# Nanobody variants against an ASCH domain-containing protein

The target was an ASCH domain-containing protein from Chlamydomonadales.

Target sequence: MSEPSTTEGAAAAPPAPGGAAPRPPLFRDSSLMPTYLELIRSGAKTVEGRIRAGKWADVIPGDTFRFVSTTDAGVSVCCRATSVRQYDSFRAMLEGEGLQACLPGVSEVAQGVEVYRSIPGYREREAAEGVVAVGLQLLPPQEEEEGQEEQ

Starting nanobody, numbered sequentially along the chain: DVQLVESGGGLVQPGGSLRLSCAASGFTNIYTVLGWFRQAPGKEREFIGAIFILGGKAYYADSEQGRFTISRDNSKNTLYLQMNSLRPEDTAVYYCAKFGPSLDVKFTASSVDYWGQGTLVTVSS

Predicted starting complex, target first:
């Protein structure tokens, strides 16, 4: 479980289990600190990096996320996953995806690696579980989604 | 390596003001979040507010009623808590805190990596 494959271009999300049809896209709420939300909203942050575990091990392109501010439940951004790539380490992810796409404002890859590894438990989990990079496409506010489905 | 040292606590009359300081150093991560908590006798630590080093934006607990302001002096690595219109129920030990790095951390005591030693504020005639 600590040995996810990585290659140039990174592996796509695994196919849906057991069937002829892939699973429908999932729509999920998640939390983010306001600084990361603003970086996504501005377009500066276009890749979300996570330990390849839980829901992040099951993401496929087409899934959508509503990232809700940890400080204001009325503030959120919605994104569609455009790509899902696996890496053996955060260093490989930052080099493959681009430092600024993942962590805008960080000047060196080594500093970026320490941003992730300073999170409690991440150093061990990085080695055991690997990491996933999810490309993000910012979606319009949710009101437009409701209106467009009927036409 | 992370150091958080509060100062500025003391005795103040109801309706008064007090400014607490926290000398905060030993972190290199620009995504660092610092905050203030307080603990009244017999109570759990209560979140007051937090400030993001990147961008300098402050956020406050929902229960905050606009009497407290968090700010930071980048040149002195100092976090401030300006407290106005103080009431006897504000009597507590006030703690500077550094939250653990995370993309989605909640502002609770369990999310704090490092605590200062605290500074006592007593609001009484």
């Amino acid at each position: 479980m600590s040995e996810p494959s990585t290659t140039e271009g990174a592996a796509a999300a695994p196919p849906a289990p057991g069937g002829a049809a892939p699973r429908p896209p999932l729509f999920r709420d998640s939390s983010l600190m306001p600084t990361y939300l603003e970086l996504i909203r501005s377009g500066a942050k276009t890749v979300e990096g996570r330990i390849r575990a839980g829901k992040w091990a099951d993401v496929i392109p087409g899934d959508t996320f509503r990232f809700v501010s940890t400080t204001d439940a009325g503030v959120s951004v919605c994104c569609r996953a455009t790509s899902v790539r696996q890496y053996d380490s955060f260093r490989a992810m930052l080099e493959g995806e681009g430092l600024q796409a993942c962590l805008p404002g960080v000047s060196e890859v080594a500093q970026g690696v320490e941003v992730y590894r300073s999170i409690p438990g991440y150093r061990e989990r990085e080695a055991a579980e690997g990491v996933v990079a999810v490309g993000l496409q910012l979606l319009p506010p949710q009101e437009e989604e409701e209106g467009q489905e009927e036409q | 390596d992370v150091q958080l040292v509060e100062s500025g606590g003391g005795l103040v009359q109801p309706g008064g003001s007090l400014r607490l300081s926290c000398a905060a150093s030993g972190f290199t991560n620009i995504y660092t979040v610092l905050g203030w908590f307080r603990q009244a006798p017999g109570k759990e630590r209560e979140f007051i507010g937090a400030i993001f080093i990147l961008g300098g934006k402050a956020y406050y607990a929902d229960s905050e009623q606009g009497r407290f302001t968090i700010s930071r002096d980048n040149s002195k690595n100092t976090l401030y808590l300006q407290m106005n219109s103080l009431r006897p129920e504000d009597t507590a030990v006030y703690y500077c805190a550094k939250f653990g790095p995370s993309l989605d951390v909640k502002f609770t005591a369990s999310s704090v990596d490092y605590w200062g030693q605290g500074t006592l504020v007593t609001v009484s005639s």

Every structure and binding outcome here was predicted rather than measured.

## Design 1

The nanobody's Phe52, in CDR2, rested against target Met33, Pro34 and Thr35. Phe52 to Tyr was predicted to reduce affinity relative to the start, which remained the working design. No reliable pose emerged, so the cost of the added hydroxyl went unexplained.

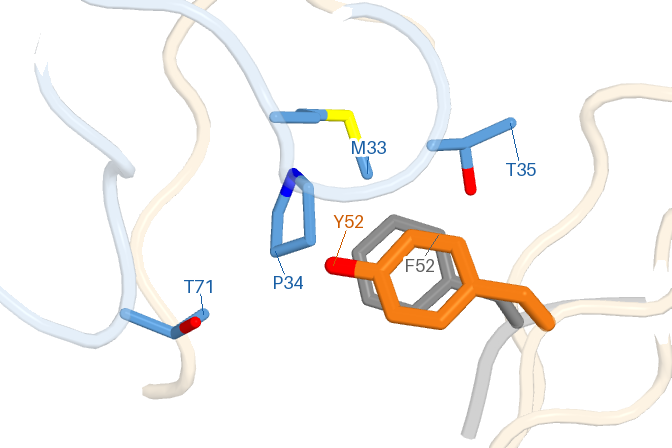
Phe52 to Tyr, with the old side chain gray, the new one orange, and target Met33, Pro34, Thr35 and Thr71 blue. In every panel, a dashed line is a polar contact in that particular model; only those that persist from model to model count as bonds in the text.

## Design 2

Ser102 to Ile changed a CDR3 residue that only grazed target Met33, Tyr36 and Ile119. Predicted affinity was essentially unaltered, and serine stayed. Isoleucine packed against Met33 while the nanobody's Val105 lost that contact, suggesting a trade with no net gain.

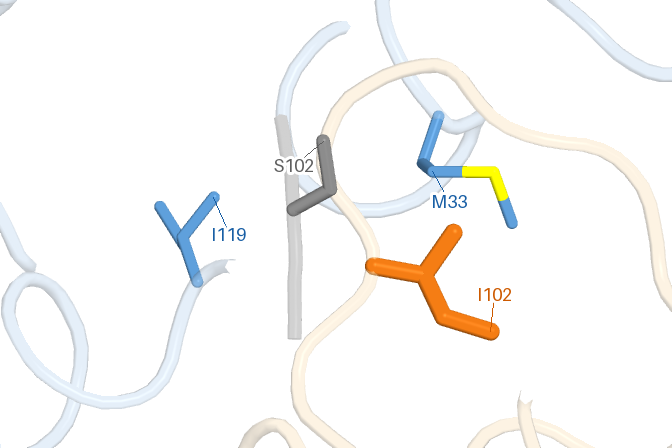
Ser102 to Ile beside target Met33 and Ile119.

## Design 3

Tyr31, in CDR1, lay among target Thr35, Tyr36, Leu39, Leu103, Val106 and Val115, and hydrogen-bonded to the backbone of Pro104. Under Tyr31 to Asp, modelled binding was severely impaired. The variant could not be placed confidently, but a short, charged side chain probably could not fill this largely hydrophobic site.

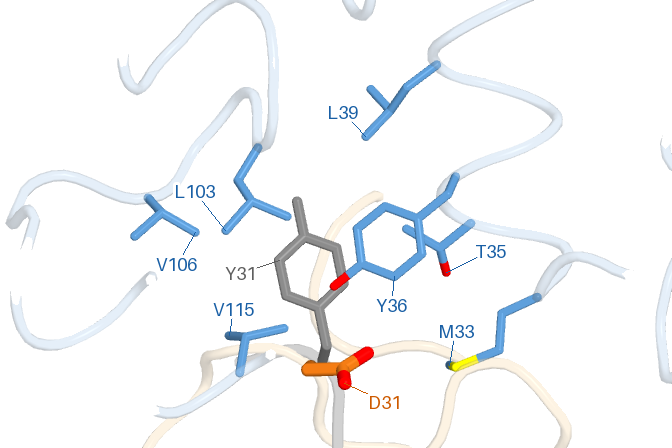
Tyr31 to Asp among target Tyr36, Leu39, Leu103 and Val106.

## Design 4

Asp113, in CDR3, had no persistent contact with the target. Once Asp113 to Ile was made, the predicted interaction stayed much as in the working design, which kept aspartate. Isoleucine found no partner either, consistent with a position outside the interface.

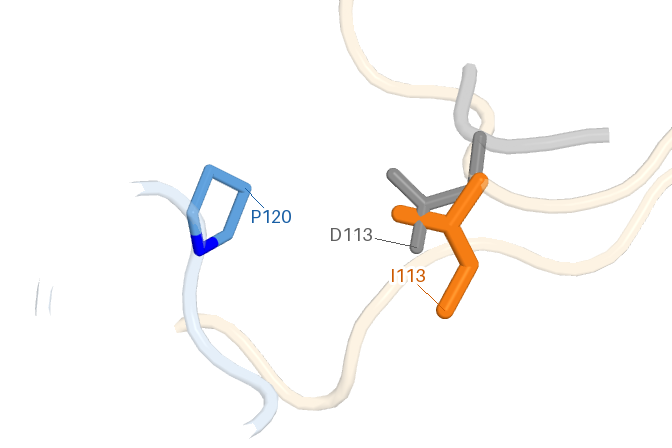
Asp113 to Ile, shown with target Pro120.

## Design 5

The nanobody's Leu103, in CDR3, touched target Leu32, Tyr36 and Arg50 and shared a backbone hydrogen bond with Met33. Prediction classed Leu103 to Phe as affinity-enhancing, and this became the working design. Phenylalanine kept the hydrogen bond and met Leu32, Tyr36, Tyr116 and Ile119. Its larger ring probably filled this tyrosine-lined pocket more completely.

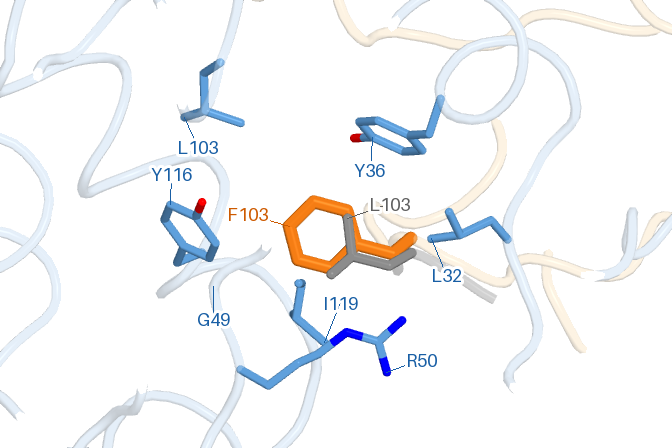
Nanobody Leu103 to Phe among target Leu32, Tyr36, Tyr116 and Ile119.

## Design 6

Phe52 to Tyr came up again, now with Phe103 present and Phe52 against target Pro34 and Thr35. Computed binding came out weaker than for the working design. Tyrosine held only Thr35, suggesting that its hydroxyl kept the ring from settling against the proline.

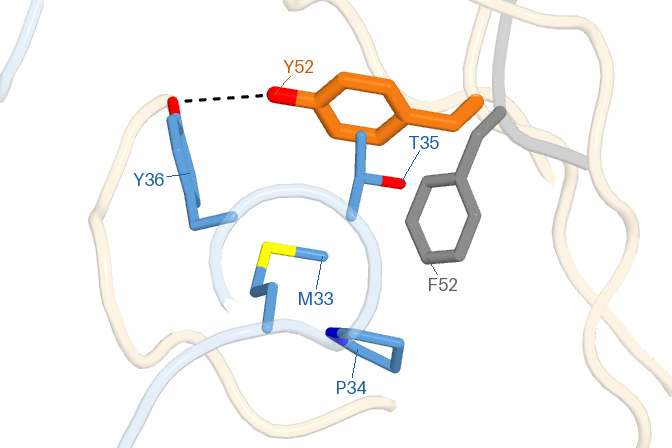
Phe52 to Tyr beside target Met33, Pro34, Thr35 and Tyr36.

## Design 7

Phe103 to Ser removed the ring lodged among target Leu32, Tyr36, Tyr116 and Ile119. It was predicted to reduce affinity. Serine retained the backbone bond and the Tyr36 contact and added a hydrogen bond to target Glu48, apparently too little to repay the lost nonpolar packing.

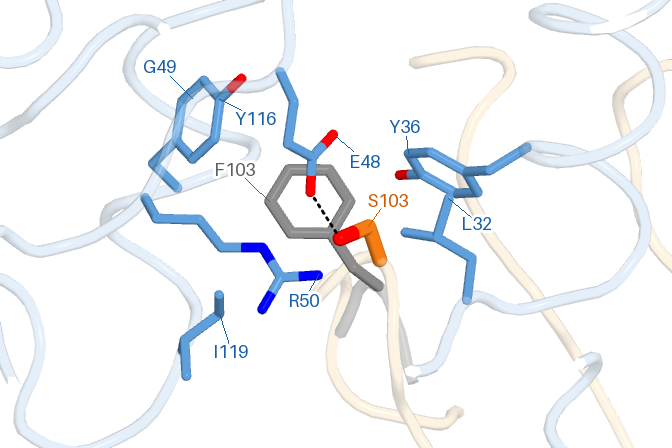
Phe103 to Ser with target Tyr36, Glu48, Tyr116 and Ile119.

## Design 8

Phe103 to Gln put a longer polar side chain in place of the same pocket-bound ring. Expected affinity was compromised, so phenylalanine stayed. Glutamine touched target Tyr36 and Arg50 and hydrogen-bonded to the Gly49 backbone, while nanobody Asp104 gained a salt bridge to Arg50. Burying a ring seemed to matter more here than adding polar bonds.

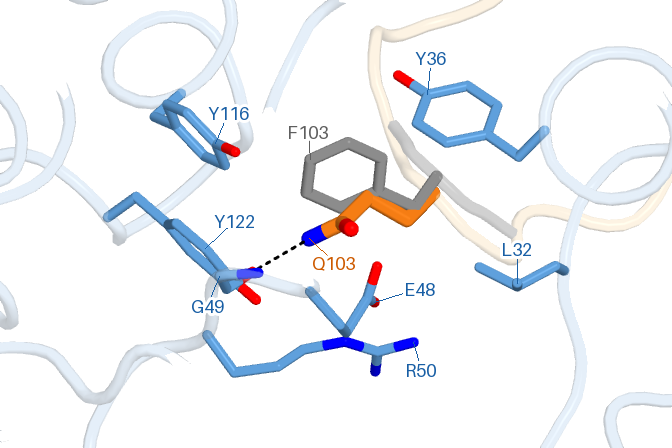
Phe103 to Gln with target Tyr36, Gly49 and Arg50.

## Design 9

Asp104, in CDR3, leaned on target Ser31. Under Asp104 to Ser, predicted binding was preserved, and the working design was left alone. Serine made the same contact, so the negative charge appeared dispensable.

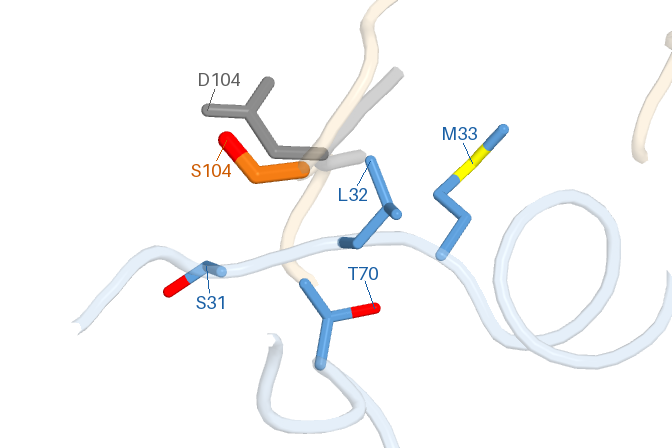
Asp104 to Ser near target Ser31, Leu32, Met33 and Thr70.

## Design 10

Farther along CDR3, Phe107 sat against Thr71 in a target loop. Once Phe107 to Leu was made, the modelled interaction strengthened, and the mutation was carried forward. Leucine still touched Thr71, while nanobody Tyr31 picked up target Thr35 and Val115, and nanobody Phe52 released Thr35. The smaller hydrophobic side chain may have let the other loops seat better.

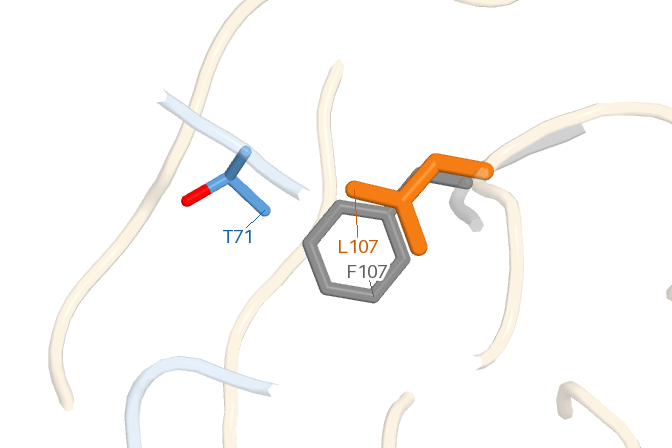
Phe107 to Leu beside target Thr71.

## Design 11

Leu107 to Asn replaced that partner of target Thr71 with a polar residue of similar size. The prediction classed it as strongly affinity-reducing. There was no trustworthy pose to inspect, but with leucine and phenylalanine both accommodated, the position probably needed a nonpolar surface.

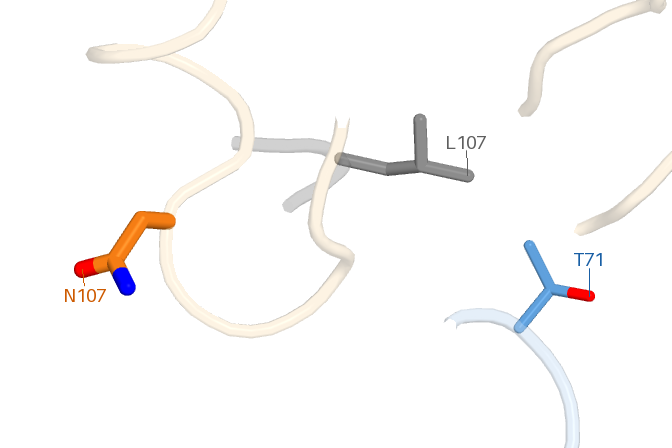
Leu107 to Asn, laid onto the earlier design's pose, with target Thr71.

## Design 12

The nanobody's Phe52 now contacted target Met33, Pro34 and Thr71. With Phe52 to Trp, predicted binding came out weaker than for the working design. Tryptophan touched only Thr35, and nanobody Tyr31 lost target Thr35 and Val115. Together with the tyrosine results, this suggested little room for anything larger than phenylalanine.

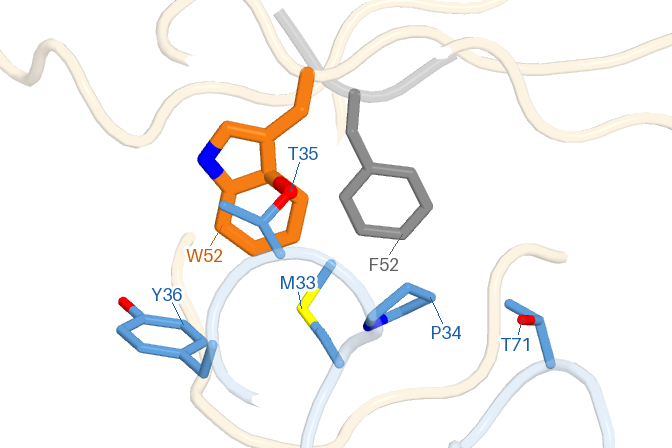
Phe52 to Trp with target Met33, Pro34, Thr35 and Thr71.

## Design 13

Gly55, in CDR2, made no lasting contact with the target. Gly55 to Leu was predicted to enhance affinity and joined the working design. Leucine lay along Pro34, Thr35 and Glu38 of a target helix, and its neighbour Leu54 reached target Leu39. The gain likely came from covering helical surface that glycine had left bare.

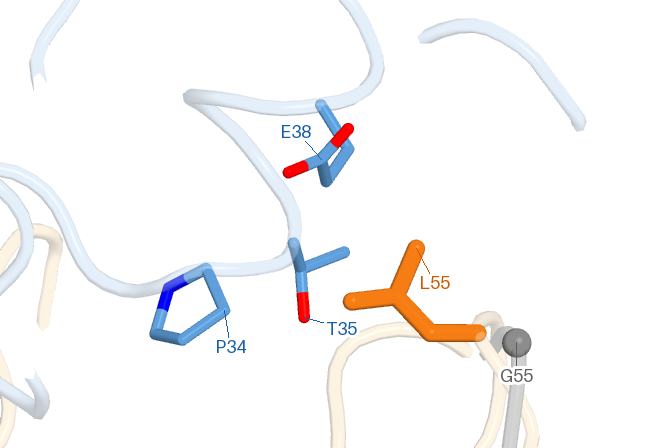
Gly55 to Leu against target Pro34, Thr35 and Glu38.

## Design 14

Gly100 to Arg added a long side chain at a CDR3 position with no regular target partner. Computed affinity improved, and the mutation was kept. Arginine packed against target Pro120 without forming a salt bridge to the target, so its reach may have mattered more than its charge.

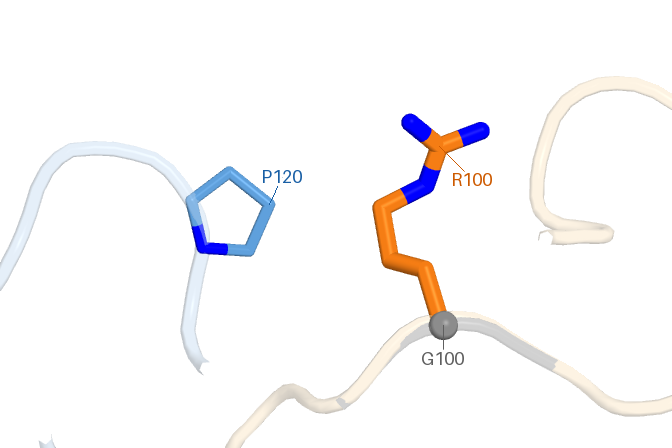
Gly100 to Arg beside target Pro120.

## Design 15

The nanobody's Val33, in CDR1, rested on target Met33. Under Val33 to Leu, predicted binding was greatly impaired. Leucine only brushed Met33 and Thr35, and nanobody Phe52 traded target Met33 and Pro34 for Thr35 and Leu39. The extra bulk probably upset a close fit shared by CDR1 and CDR2.

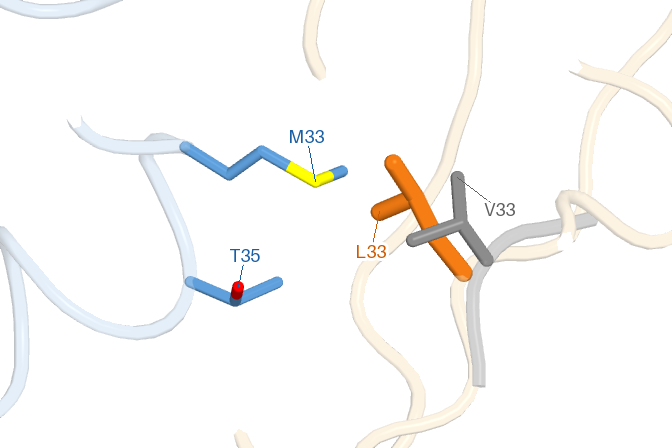
Nanobody Val33 to Leu near target Met33 and Thr35.

## Design 16

Leu54, in CDR2, touched target Thr35. Once Leu54 to His was made, the modelled interaction remained about that of the working design, which kept leucine. Histidine contacted both Thr35 and Leu39, suggesting a position that tolerated polarity but gained little from the extra contact.

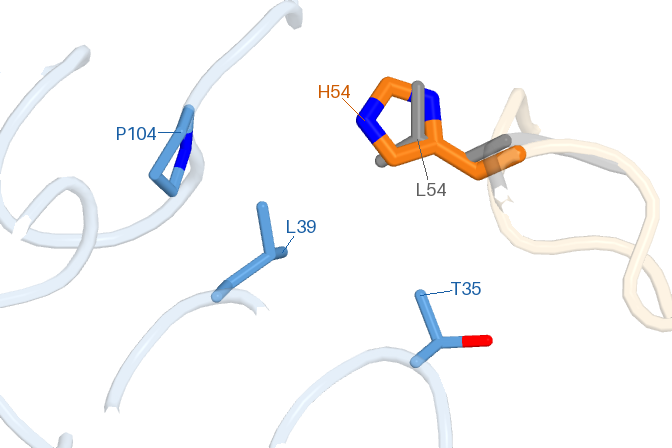
Leu54 to His with target Thr35, Leu39 and Pro104.

## Design 17

Leu55 to Tyr enlarged the residue covering target Pro34, Thr35 and Glu38. It was computed to be affinity-reducing. Tyrosine instead met Thr35 and Leu39 and hydrogen-bonded to the target's Pro104 backbone, while nanobody Tyr31 lost Thr35 and Leu39. The new ring seemed to compete for the site that Tyr31 already used.

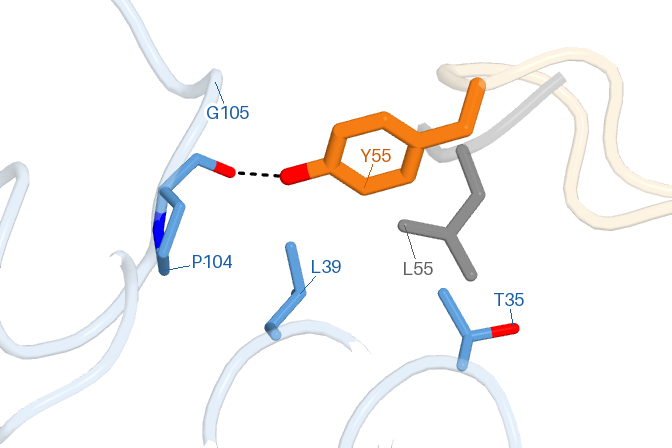
Leu55 to Tyr, with the old binder laid onto the new pose, near target Thr35, Leu39, Pro104 and Gly105.

## Design 18

Asn29, in CDR1, skimmed target Val115 and Ser118. With Asn29 to Val, predicted binding came out weaker than for the working design. Valine held no stable contact, and nanobody Ile30 lost target Val106. The branched side chain may have altered the loop's shape, though the contacts did not settle the cause.

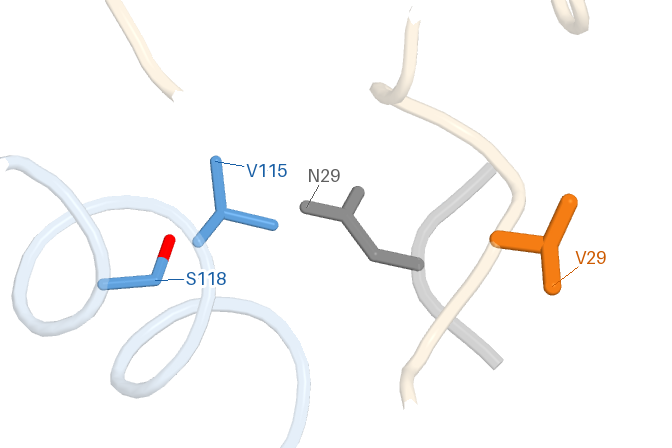
Asn29 to Val near target Val115 and Ser118.

## The final design and the target's preferences

Design 14 ranked highest, combining Leu103 to Phe, Phe107 to Leu, Gly55 to Leu and Gly100 to Arg. It was predicted to bind far better than the start, with a confidently modelled interface.

Final sequence: DVQLVESGGGLVQPGGSLRLSCAASGFTNIYTVLGWFRQAPGKEREFIGAIFILLGKAYYADSEQGRFTISRDNSKNTLYLQMNSLRPEDTAVYYCAKFRPSFDVKLTASSVDYWGQGTLVTVSS

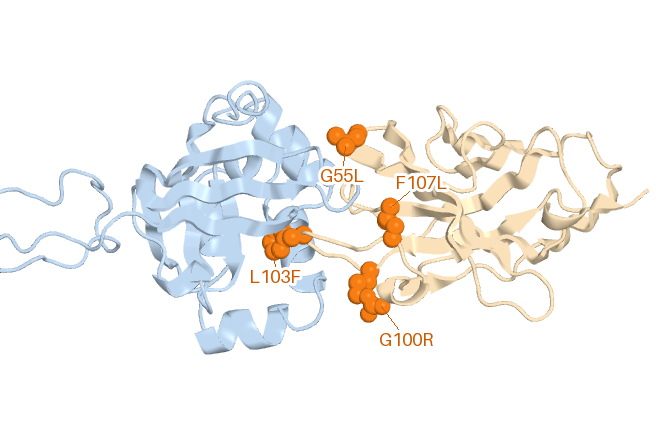
The final complex, with the target pale blue, the nanobody pale orange, and side chains that differ from the start as orange spheres.

The predictions favored an interface carried by the nanobody's aromatic residues: Tyr31 in the hydrophobic site around target Leu39 and Val106, Phe52 over Met33 and Pro34, and Phe103 among Tyr36, Tyr116, Ile119 and Tyr122, its backbone bonded to Met33. Around these, they favored a compact Val33 against target Met33, Leu55 along the helix, Leu107 against Thr71 and a long Arg100 reaching Pro120, with Asn29 retained.

Nanobody positions 54, 102, 104 and 113 tolerated the substitutions tried. The predictions argued against polar replacements for Tyr31, Phe103 or Leu107, even where new hydrogen bonds formed, and against enlarging Val33, Phe52 or Leu55.